The target is a bacterial DUF4886 domain-containing protein: MSIVLLNVLFIGNSHTYLNYMPRMLSTLVASEDRGFELAVDQCTGEGAGLAWHWENSPTRDAIREKAWDYVVLQDRSGGPLEEPDSFVRHAGLLDKEIRKKNAKTMLFLTWAKRSRPDTQAAIADAYKMTAHKLHAVLVPVGLAWETIHRIDPGIELYHQDGRHANPTGSYLTACVFYSVMFNTSPEGLTGSFHYKGKVWVNLEKGRASLLQKVAWKTVSTLHTLYGLP

The starting binder is a nanobody, numbered sequentially along its chain like the target: EVQLVESGGGQVETGGSLRLSCQASGSISSIFVVAWFRQRPGKEREFVATIFDDGDYKTYGSSVKGRFTISRDNAKSTVYLQMNSLKPEDTAVYYCYAYLLDRSSWGQGTQVTVSS

Backbone model:
Amino acid sequence: MSIVLLNVLFIGNSHTYLNYMPRMLSTLVASEDRGFELAVDQCTGEGAGLAWHWENSPTRDAIREKAWDYVVLQDRSGGPLEEPDSFVRHAGLLDKEIRKKNAKTMLFLTWAKRSRPDTQAAIADAYKMTAHKLHAVLVPVGLAWETIHRIDPGIELYHQDGRHANPTGSYLTACVFYSVMFNTSPEGLTGSFHYKGKVWVNLEKGRASLLQKVAWKTVSTLHTLYGLP
Amino acid sequence: EVQLVESGGGQVETGGSLRLSCQASGSISSIFVVAWFRQRPGKEREFVATIFDDGDYKTYGSSVKGRFTISRDNAKSTVYLQMNSLKPEDTAVYYCYAYLLDRSSWGQGTQVTVSS
């Protein structure tokens, strides 16, 4: 059986690149025997939102550089709340370029700050509406995070700044991307991630299983309940 | 919309036991998270216990761990809280809570009073 290589470009900021989340995802895919590999690349800038990326010629050049299977769009964390019209407009402009290359746009629905859990619904609504308008693939990361907070408040997903992901939060994020990309549960996949001489994630089997199951339940329930692709 | 009705509250002596029930109006098997919270006199509402999915993951507040057990019966659309070794500080209104992604519901609450 030949290996199918999927090329994925991530466009975002530290909510994408911290803890090597895109590489965690490729590791999850490589740890299974389904005949797939992920080649991940990124265009990121510190604090960068979609408006910045649209004006950034290296980002537009990266979209055009090769035949991507998926291009993932992540706005700055405050963008959908503070500047929702700009978020929708620039997601649309980038989506148009992505479609010219026959790639599929994924929208990275981000998590609320620890101090503002009340904003998660508004973030989710902005991303859901935009995904519907663009016929883009929604990746409901923030909703999976919220579910974990409701199941076990002792599971910390945030860096100590209450904004960025710690390695566990990035692992959950990767599990949600896996669930969306393959439309299947990541249960049973590795709960470990080693990179550059460091153990980033080494989850106990029960903890790994919980994160994996929540990722899948979030994705599959959202598709059933709301009819989203 | 899921409606939740708690029952099984009442008065009990220190060291006694009670079993609370939370009856859901719809199928409970589709609900991600069912939890118990309580509000003690003069205090904010606090977490007691959570049961996820079909019961494969359960979480307890530190003050009740080892004494309380959460369980569910999907056929009866009911979640239970078995409370053993009750103490006066367990006196509270106990609330059932259900969560499914961006939707949640609270029950009306049931009073538990633990006498000295």
């Amino acid at each position: 059986m030949s290996i199918v290589l999927l090329n994925v470009l991530f466009i975002g900021n530290s909510h994408t690149y911290l803890n090597y989340m895109p590489r965690m995802l490729s590791t999850l895919v490589a740890s299974e025997d389904r005949g797939f590999e992920l080649a991940v690349d990124q265009c990121t800038g510190e604090g960068a939102g979609l408006a910045w990326h649209w004006e950034n010629s290296p980002t537009r050049d990266a979209i055009r550089e090769k035949a991507w299977d998926y291009v993932v769009l992540q706005d700055r964390s405050g963008g959908p709340l503070e500047e929702p019209d700009s978020f929708v407009r620039h997601a649309g402009l980038l989506d148009k370029e992505i479609r010219k290359k026959n790639a599929k746009t994924m929208l990275f629905l981000t998590w609320a700050k620890r101090s503002r859990p009340d904003t998660q619904a508004a973030i989710a609504d902005a991303y859901k509406m935009t995904a519907h308008k663009l016929h883009a693939v929604l990746v409901p990361v923030g909703l999976a995070w919220e579910t974990i907070h409701r199941i076990d408040p002792g599971i910390e997903l945030y860096h100590q700044d209450g904004r960025h992901a710690n390695p566990t939060g990035s692992y959950l994020t990767a599990c949600v991307f896996y669930s969306v990309m393959f439309n299947t549960s990541p249960e049973g996949l590795t709960g470990s991630f080693h990179y550059k001489g460091k153990v980033w994630v080494n989850l106990e089997k029960g903890r790994a299983s919980l994160l994996q199951k929540v990722a899948w339940k979030t994705v599959s329930t959202l598709h059933t309940l709301y009819g989203l692709p | 919309e899921v409606q939740l009705v708690e029952s099984g509250g009442g008065q009990v002596e220190t060291g006694g036991s009670l079993r609370l029930s939370c009856q859901a109006s719809g199928s409970i098997s589709s609900i991600f998270v069912v939890a118990w919270f309580r509000q003690r006199p003069g205090k904010e509402r606090e977490f007691v216990a959570t049961i996820f999915d079909d019961g494969d993951y359960k979480t307890y507040g530190s003050s009740v761990k080892g004494r309380f057990t959460i369980s569910r019966d999907n056929a009866k659309s009911t979640v239970y809280l078995q409370m053993n070794s009750l103490k006066p500080e367990d006196t509270a209104v106990y609330y059932c809570y259900a969560y499914l992604l961006d939707r949640s519901s609270w029950g009306q609450g049931t009073q538990v009073t633990v006498s000295s």

All structures and binding effects described here were computed, and none were measured.

## Variant 1: V33A and F52L

The first variant paired V33A in the nanobody's CDR1 with F52L in CDR2. It ranked better than the starting design and became the parent sequence.

Ala33 kept valine's contact with the target's Ile151. Phe52 had reached across the target's Ile151, Leu210, Lys213 and Val214, whereas Leu52 rested against Leu210 alone. The nanobody also shifted: its Phe32 left the target's Thr218 and Thr221 and picked up Val214, and its Phe47 met Pro153. Smaller hydrophobic side chains may have allowed a better fit, though neither substitution can be credited individually.

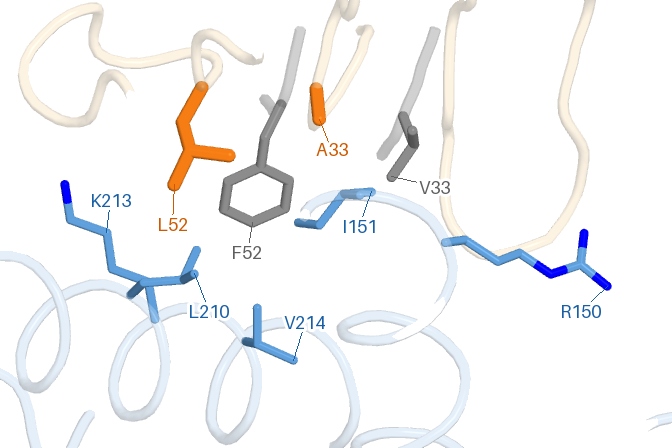
F52L and V33A near the target's Ile151, Leu210, Lys213 and Val214, with old side chains in gray, new ones in orange and target residues in blue. Only one of the repeated predictions is pictured each time, with dashes for its possible hydrogen bonds; the text follows the consensus of the predictions, so the two can differ.

## Variant 2: F32W and D102K

F32W in CDR1 was combined with D102K in CDR3. The predicted effect was strongly negative, and both were dropped.

Phe32 had nestled against the target's Thr147, Ile151, Val214 and Lys217, while Asp102 only grazed Leu225. The variant could not be placed reliably on the target, leaving no new contacts to inspect. Tryptophan may have been too bulky, but this pair could not separate that from the charge reversal.

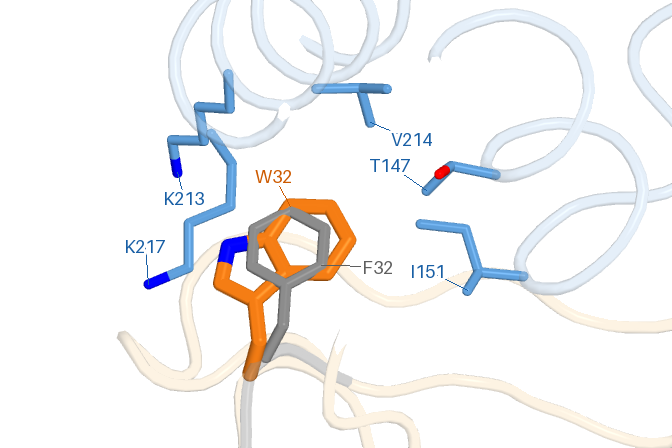
F32W with the target's Thr147, Ile151, Val214 and Lys217.

## Variant 3: Y99D

Y99D, in CDR3, was predicted to strengthen binding and joined the parent sequence.

Tyr99 had hydrogen-bonded to the target's Thr147 and lain against Arg150 and Ile151. Aspartate kept the Ile151 contact and formed a salt bridge with Arg150, which also gained a hydrogen bond from the nanobody's Tyr97. A negative charge probably complemented this arginine better than an aromatic ring did.

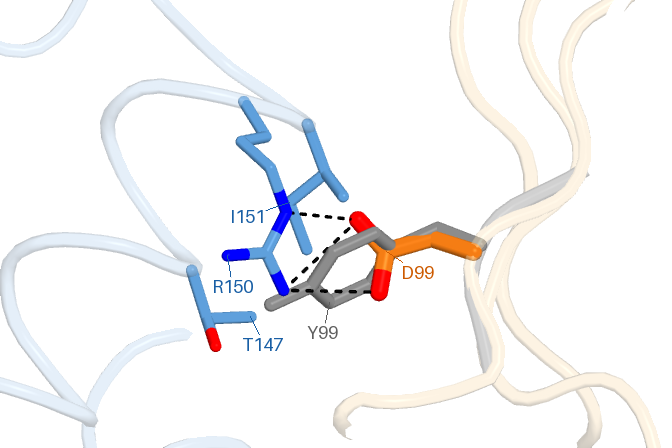
Y99D beside the target's Thr147, Arg150 and Ile151.

## Variant 4: D99N and L101G

Two CDR3 substitutions, D99N and L101G, together left predicted binding about the same. Neither was kept.

Asn99 lost the salt bridge to the target's Arg150, and Gly101 gave up most of leucine's contact with Thr147, Lys217 and Thr221. Meanwhile, the nanobody's Phe37 and Tyr97 settled against Arg150, and its Phe47 against Ile151. That rearrangement may have offset the losses.

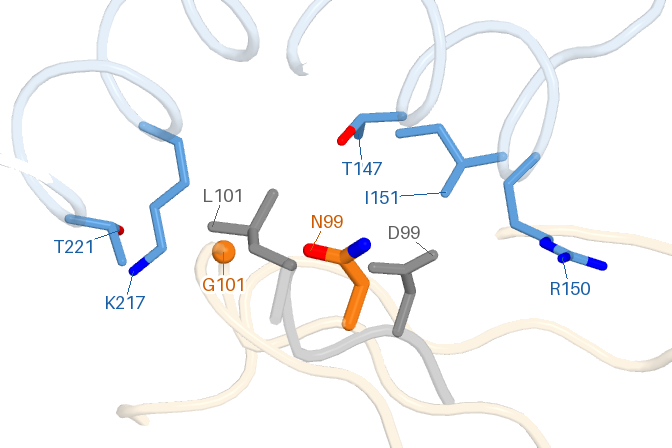
L101G and D99N with the target's Thr147, Arg150, Lys217 and Thr221.

## Variant 5: Y57H and D99Q

With Y57H in CDR2 and D99Q in CDR3, predicted binding was much weaker, so the parent sequence stood.

Tyr57 had hydrogen-bonded to the target's Asp152 and touched Gly206 and Leu210. Histidine traded these for a hydrogen bond and contact with Ser209. Gln99 still met Ile151 but, being neutral, made no salt bridge to Arg150. Either substitution, or both, could have caused the decline.

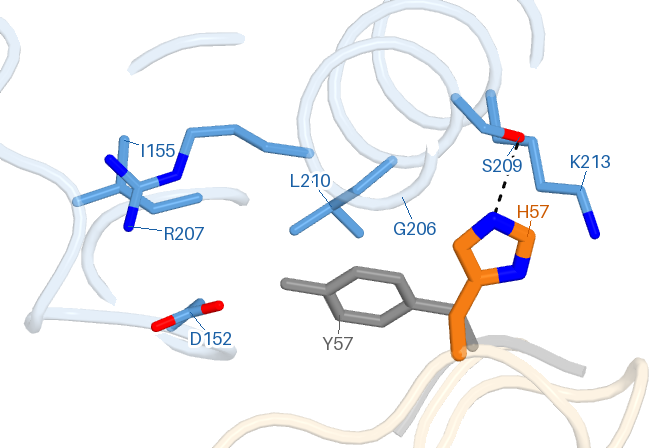
Y57H near the target's Asp152, Gly206, Ser209 and Leu210.

## Variant 6: Y57T

Y57T, at the same CDR2 position, was predicted to boost binding greatly and was carried forward.

Threonine gave up tyrosine's hydrogen bond to the target's Asp152 and fitted against the helix bearing Ser209, Leu210 and Lys213. The nanobody's Leu52 now reached Lys213 too, and its framework residues Phe37 and Phe47 gained contacts with Pro153 and Asp152, respectively. A compact, branched side chain may have let the surfaces seat more snugly, outweighing losses that included the salt bridge from the nanobody's Asp53 to Lys217.

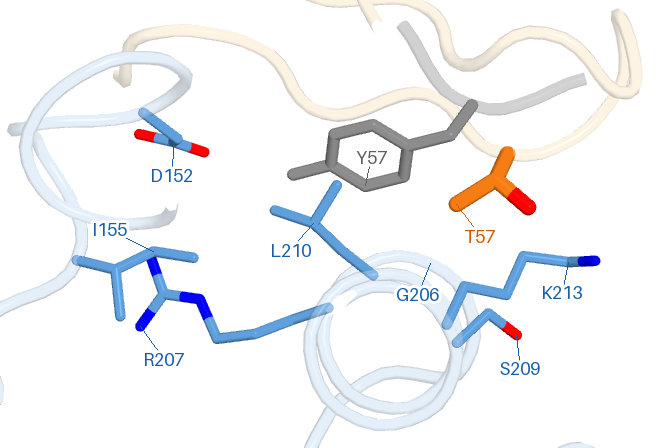
Y57T with the target's Asp152, Ser209, Leu210 and Lys213.

## Variant 7: L52G

The CDR2 substitution L52G ranked far worse than the parent sequence and was discarded.

Leu52 had lain against the target's Leu210 and Lys213, and without it no dependable binding pose emerged. Glycine has no side chain to cover that surface and makes a backbone more flexible, so both packing and loop shape may have suffered.

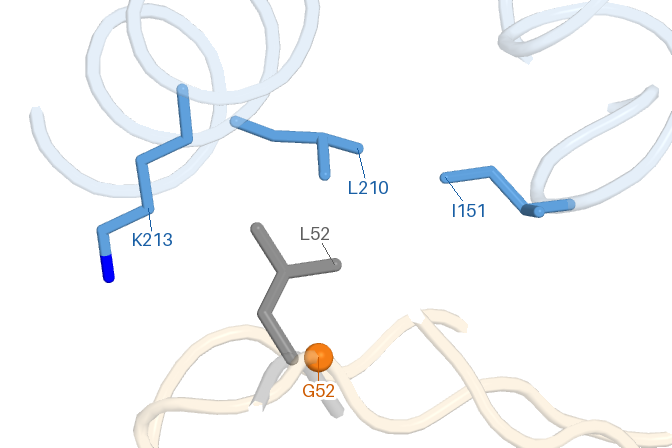
L52G beside the target's Ile151, Leu210 and Lys213.

## Variant 8: A33W

A33W, in CDR1, was predicted to diminish binding sharply. Alanine stayed.

Tryptophan kept alanine's contact with the target's Ile151 and added Arg150. However, the nanobody's Thr57 lost its hold on Ser209 and Lys213, and its Phe37 left Pro153. Although some contacts appeared elsewhere, the large ring probably wedged the partners out of their better arrangement.

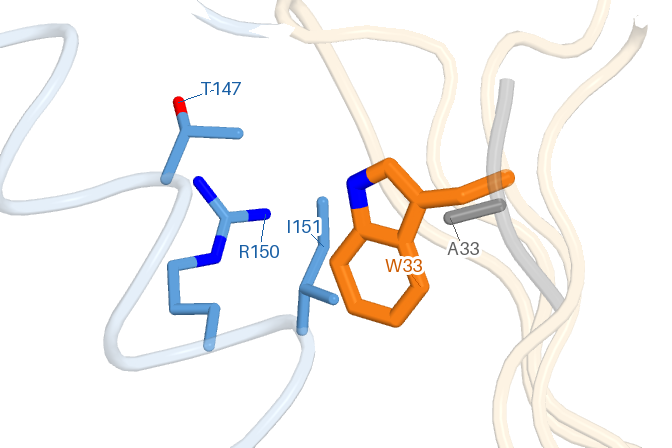
A33W with the target's Thr147, Arg150 and Ile151.

## Variant 9: D56E

D56E, in CDR2, made no appreciable difference to predicted binding and was not adopted.

Neither aspartate nor glutamate held a consistent contact with the target. Lengthening the side chain while keeping its charge apparently brought nothing useful within reach.

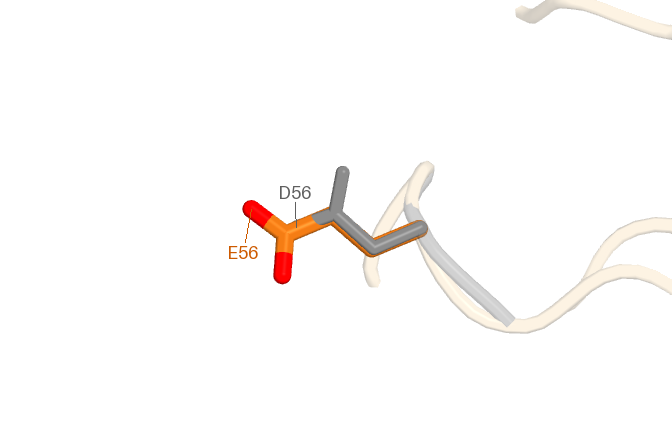
D56E, with no target residue close enough to be drawn.

## Variant 10: D102K

On its own, the CDR3 substitution D102K ranked about level with the parent sequence, which was retained.

Asp102 had no lasting contact, while lysine touched the target's Leu225 and hydrogen-bonded to its backbone, without evident benefit. This tolerance pointed toward F32W as the problem in variant 2, although the parent sequence had changed since then.

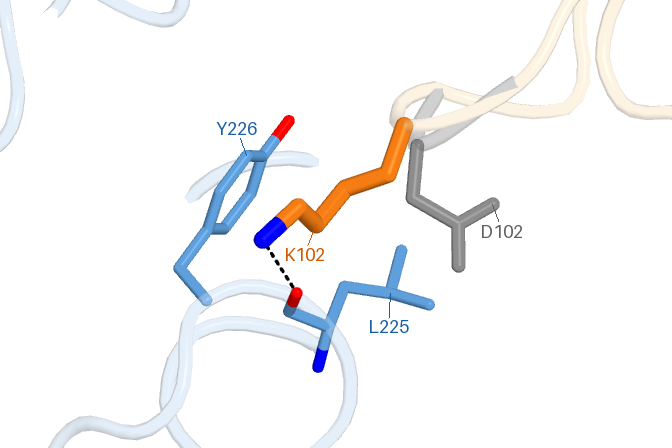
D102K near the target's Leu225 and Tyr226.

## Variant 11: D99S

For D99S in CDR3, the predicted effect was negative, and aspartate was kept.

Serine lost the salt bridge to the target's Arg150 and only brushed Ile151. This supported a role for aspartate's charge and reach. Variant 4 had lost the same bridge without a net cost, however, so its value may depend on the surrounding residues.

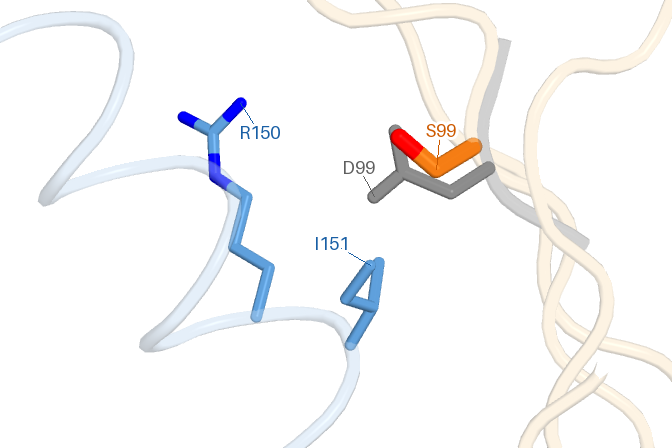
D99S beside the target's Arg150 and Ile151.

## Variant 12: R103S

Predicted binding was essentially unchanged by R103S in CDR3, and the substitution was set aside.

Neither arginine nor serine engaged the target consistently, which probably explains why removing a long, positively charged side chain mattered so little.

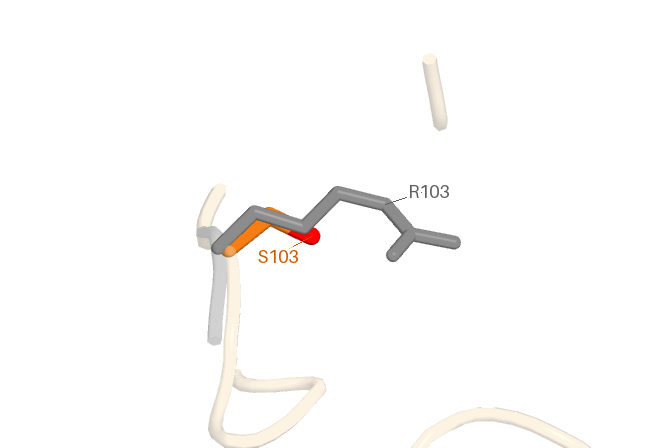
R103S, with no target residue near enough to be shown.

## Variant 13: T57S

T57S, in CDR2, was predicted to weaken binding, so threonine remained.

Serine formed a hydrogen bond to the target's Ser209 but lost threonine's close fit against Ser209, Leu210 and Lys213. The two side chains differ only by a methyl group, suggesting that this small nonpolar surface was worth more than the new hydrogen bond.

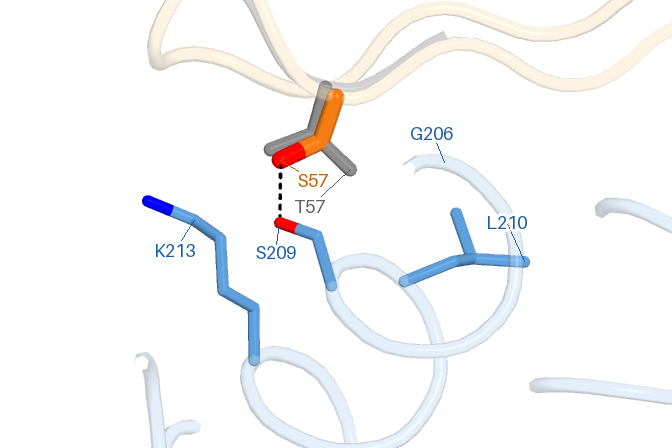
T57S with the target's Ser209, Leu210 and Lys213.

## Variant 14: A35T

The predicted effect of A35T, in CDR1, was neutral, and the parent sequence was unchanged.

Alanine had just skimmed the target's Ile151, whereas threonine hydrogen-bonded to its backbone. A polar group must give up bonds to water to make such an interaction, which may have cancelled the gain.

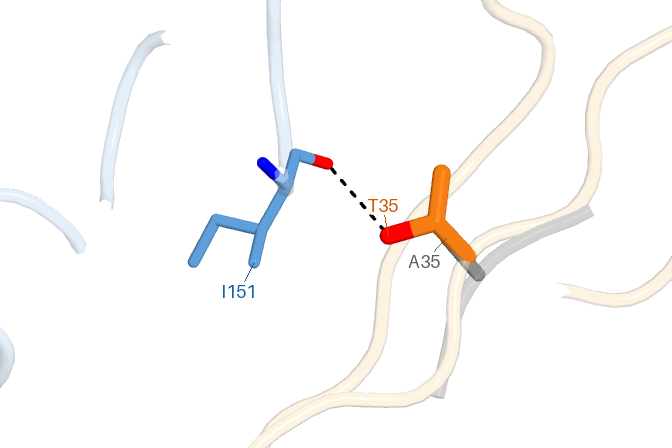
A35T next to the target's Ile151.

## Variant 15: K58Y

K58Y, in CDR2, ranked much like the parent sequence and was not carried forward.

Lysine and tyrosine both made only glancing contact with the target's Gly206. Unlike its neighbor Thr57, this residue seemed to contribute little to the interface.

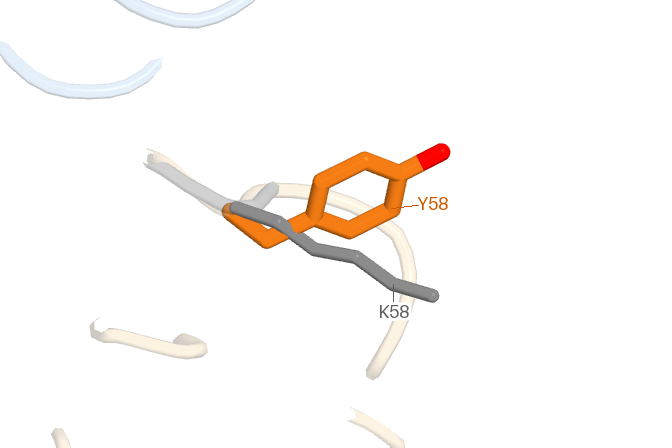
K58Y, with no target residue drawn because none is close enough.

## Variant 16: Y97D

With Y97D in CDR3, predicted binding was far weaker, and tyrosine was retained.

Tyr97 had rested against the target's Arg150. Aspartate hardly reached it and formed no salt bridge, and a new hydrogen bond from the nanobody's Thr57 to Lys213 did not compensate. Aromatic rings pair well with arginine, and this position probably needed the ring's size. The same exchange had helped at position 99, where aspartate could engage the charge.

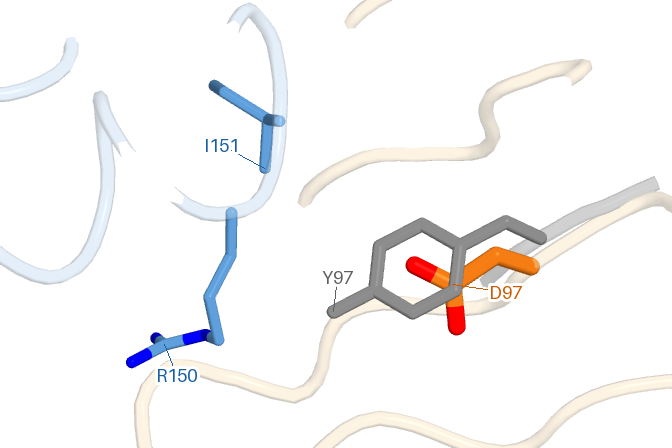
Y97D near the target's Arg150 and Ile151.

## Variant 17: F32I and L52I

F32I in CDR1 and L52I in CDR2 together ranked far worse, and both were dropped.

Ile32 kept the target's Lys217 but lost Val214, while Ile52 kept Leu210 but lost Lys213. The nanobody's Thr57 again gained a hydrogen bond to Lys213. Isoleucine is hydrophobic too, but it branches nearer the backbone and may have covered this helix less well. The two effects could not be separated.

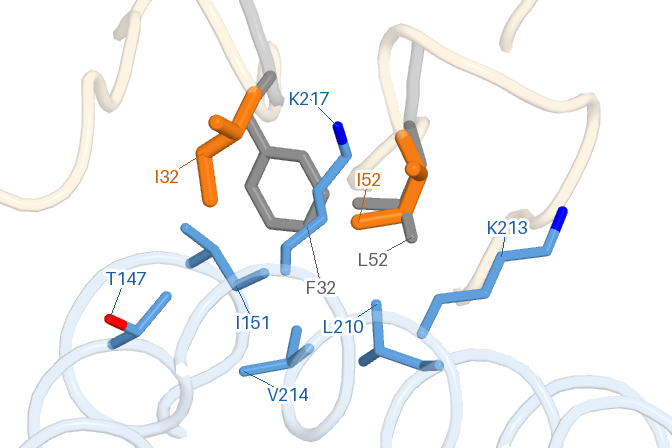
L52I and F32I with the target's Leu210, Lys213, Val214 and Lys217.

## The final design

The best design was variant 6, carrying V33A, F52L, Y57T and Y99D. It ranked far better than the start, and its interface was predicted with confidence.

Its sequence was: EVQLVESGGGQVETGGSLRLSCQASGSISSIFAVAWFRQRPGKEREFVATILDDGDTKTYGSSVKGRFTISRDNAKSTVYLQMNSLKPEDTAVYYCYADLLDRSSWGQGTQVTVSS

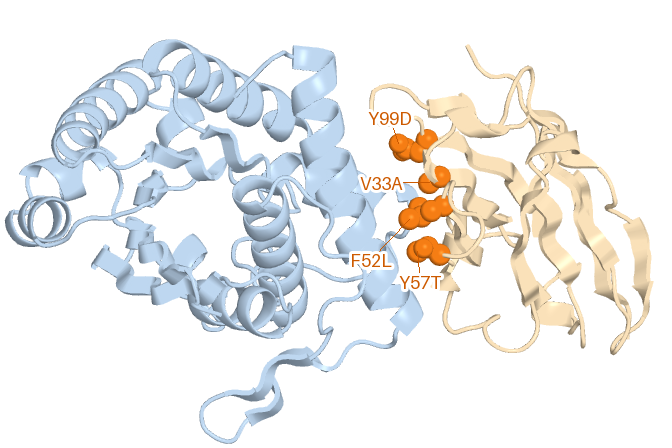
The final complex, with the target in pale blue, the nanobody in pale orange and side chains that differ from the start as orange spheres.

## What this target wants

Along the target helix running through Ser209, Leu210, Lys213, Val214 and Lys217, the predictions favor a closely fitted, largely nonpolar surface: phenylalanine at nanobody position 32, leucine at 52 and threonine at 57. Around the target's Arg150 and Ile151, they favor a small residue at 33, an aromatic ring at 97 and aspartate at 99.

In the final model, the nanobody's Phe37 and Phe47 also covered the Asp152–Pro153 loop, and its Asp54 and Lys65 formed salt bridges with Lys213 and Glu204, respectively. None of those nanobody positions was varied.

The predictions argue against bulk at 33 and probably 32, glycine at 52, serine at 57 or 99, and aspartate at 97. Substitutions at 35, 56, 58, 102 and 103 made little difference on their own, even when they added a hydrogen bond. Overall, the models favor a snug fit and a well-placed charge over larger side chains or extra polar contacts.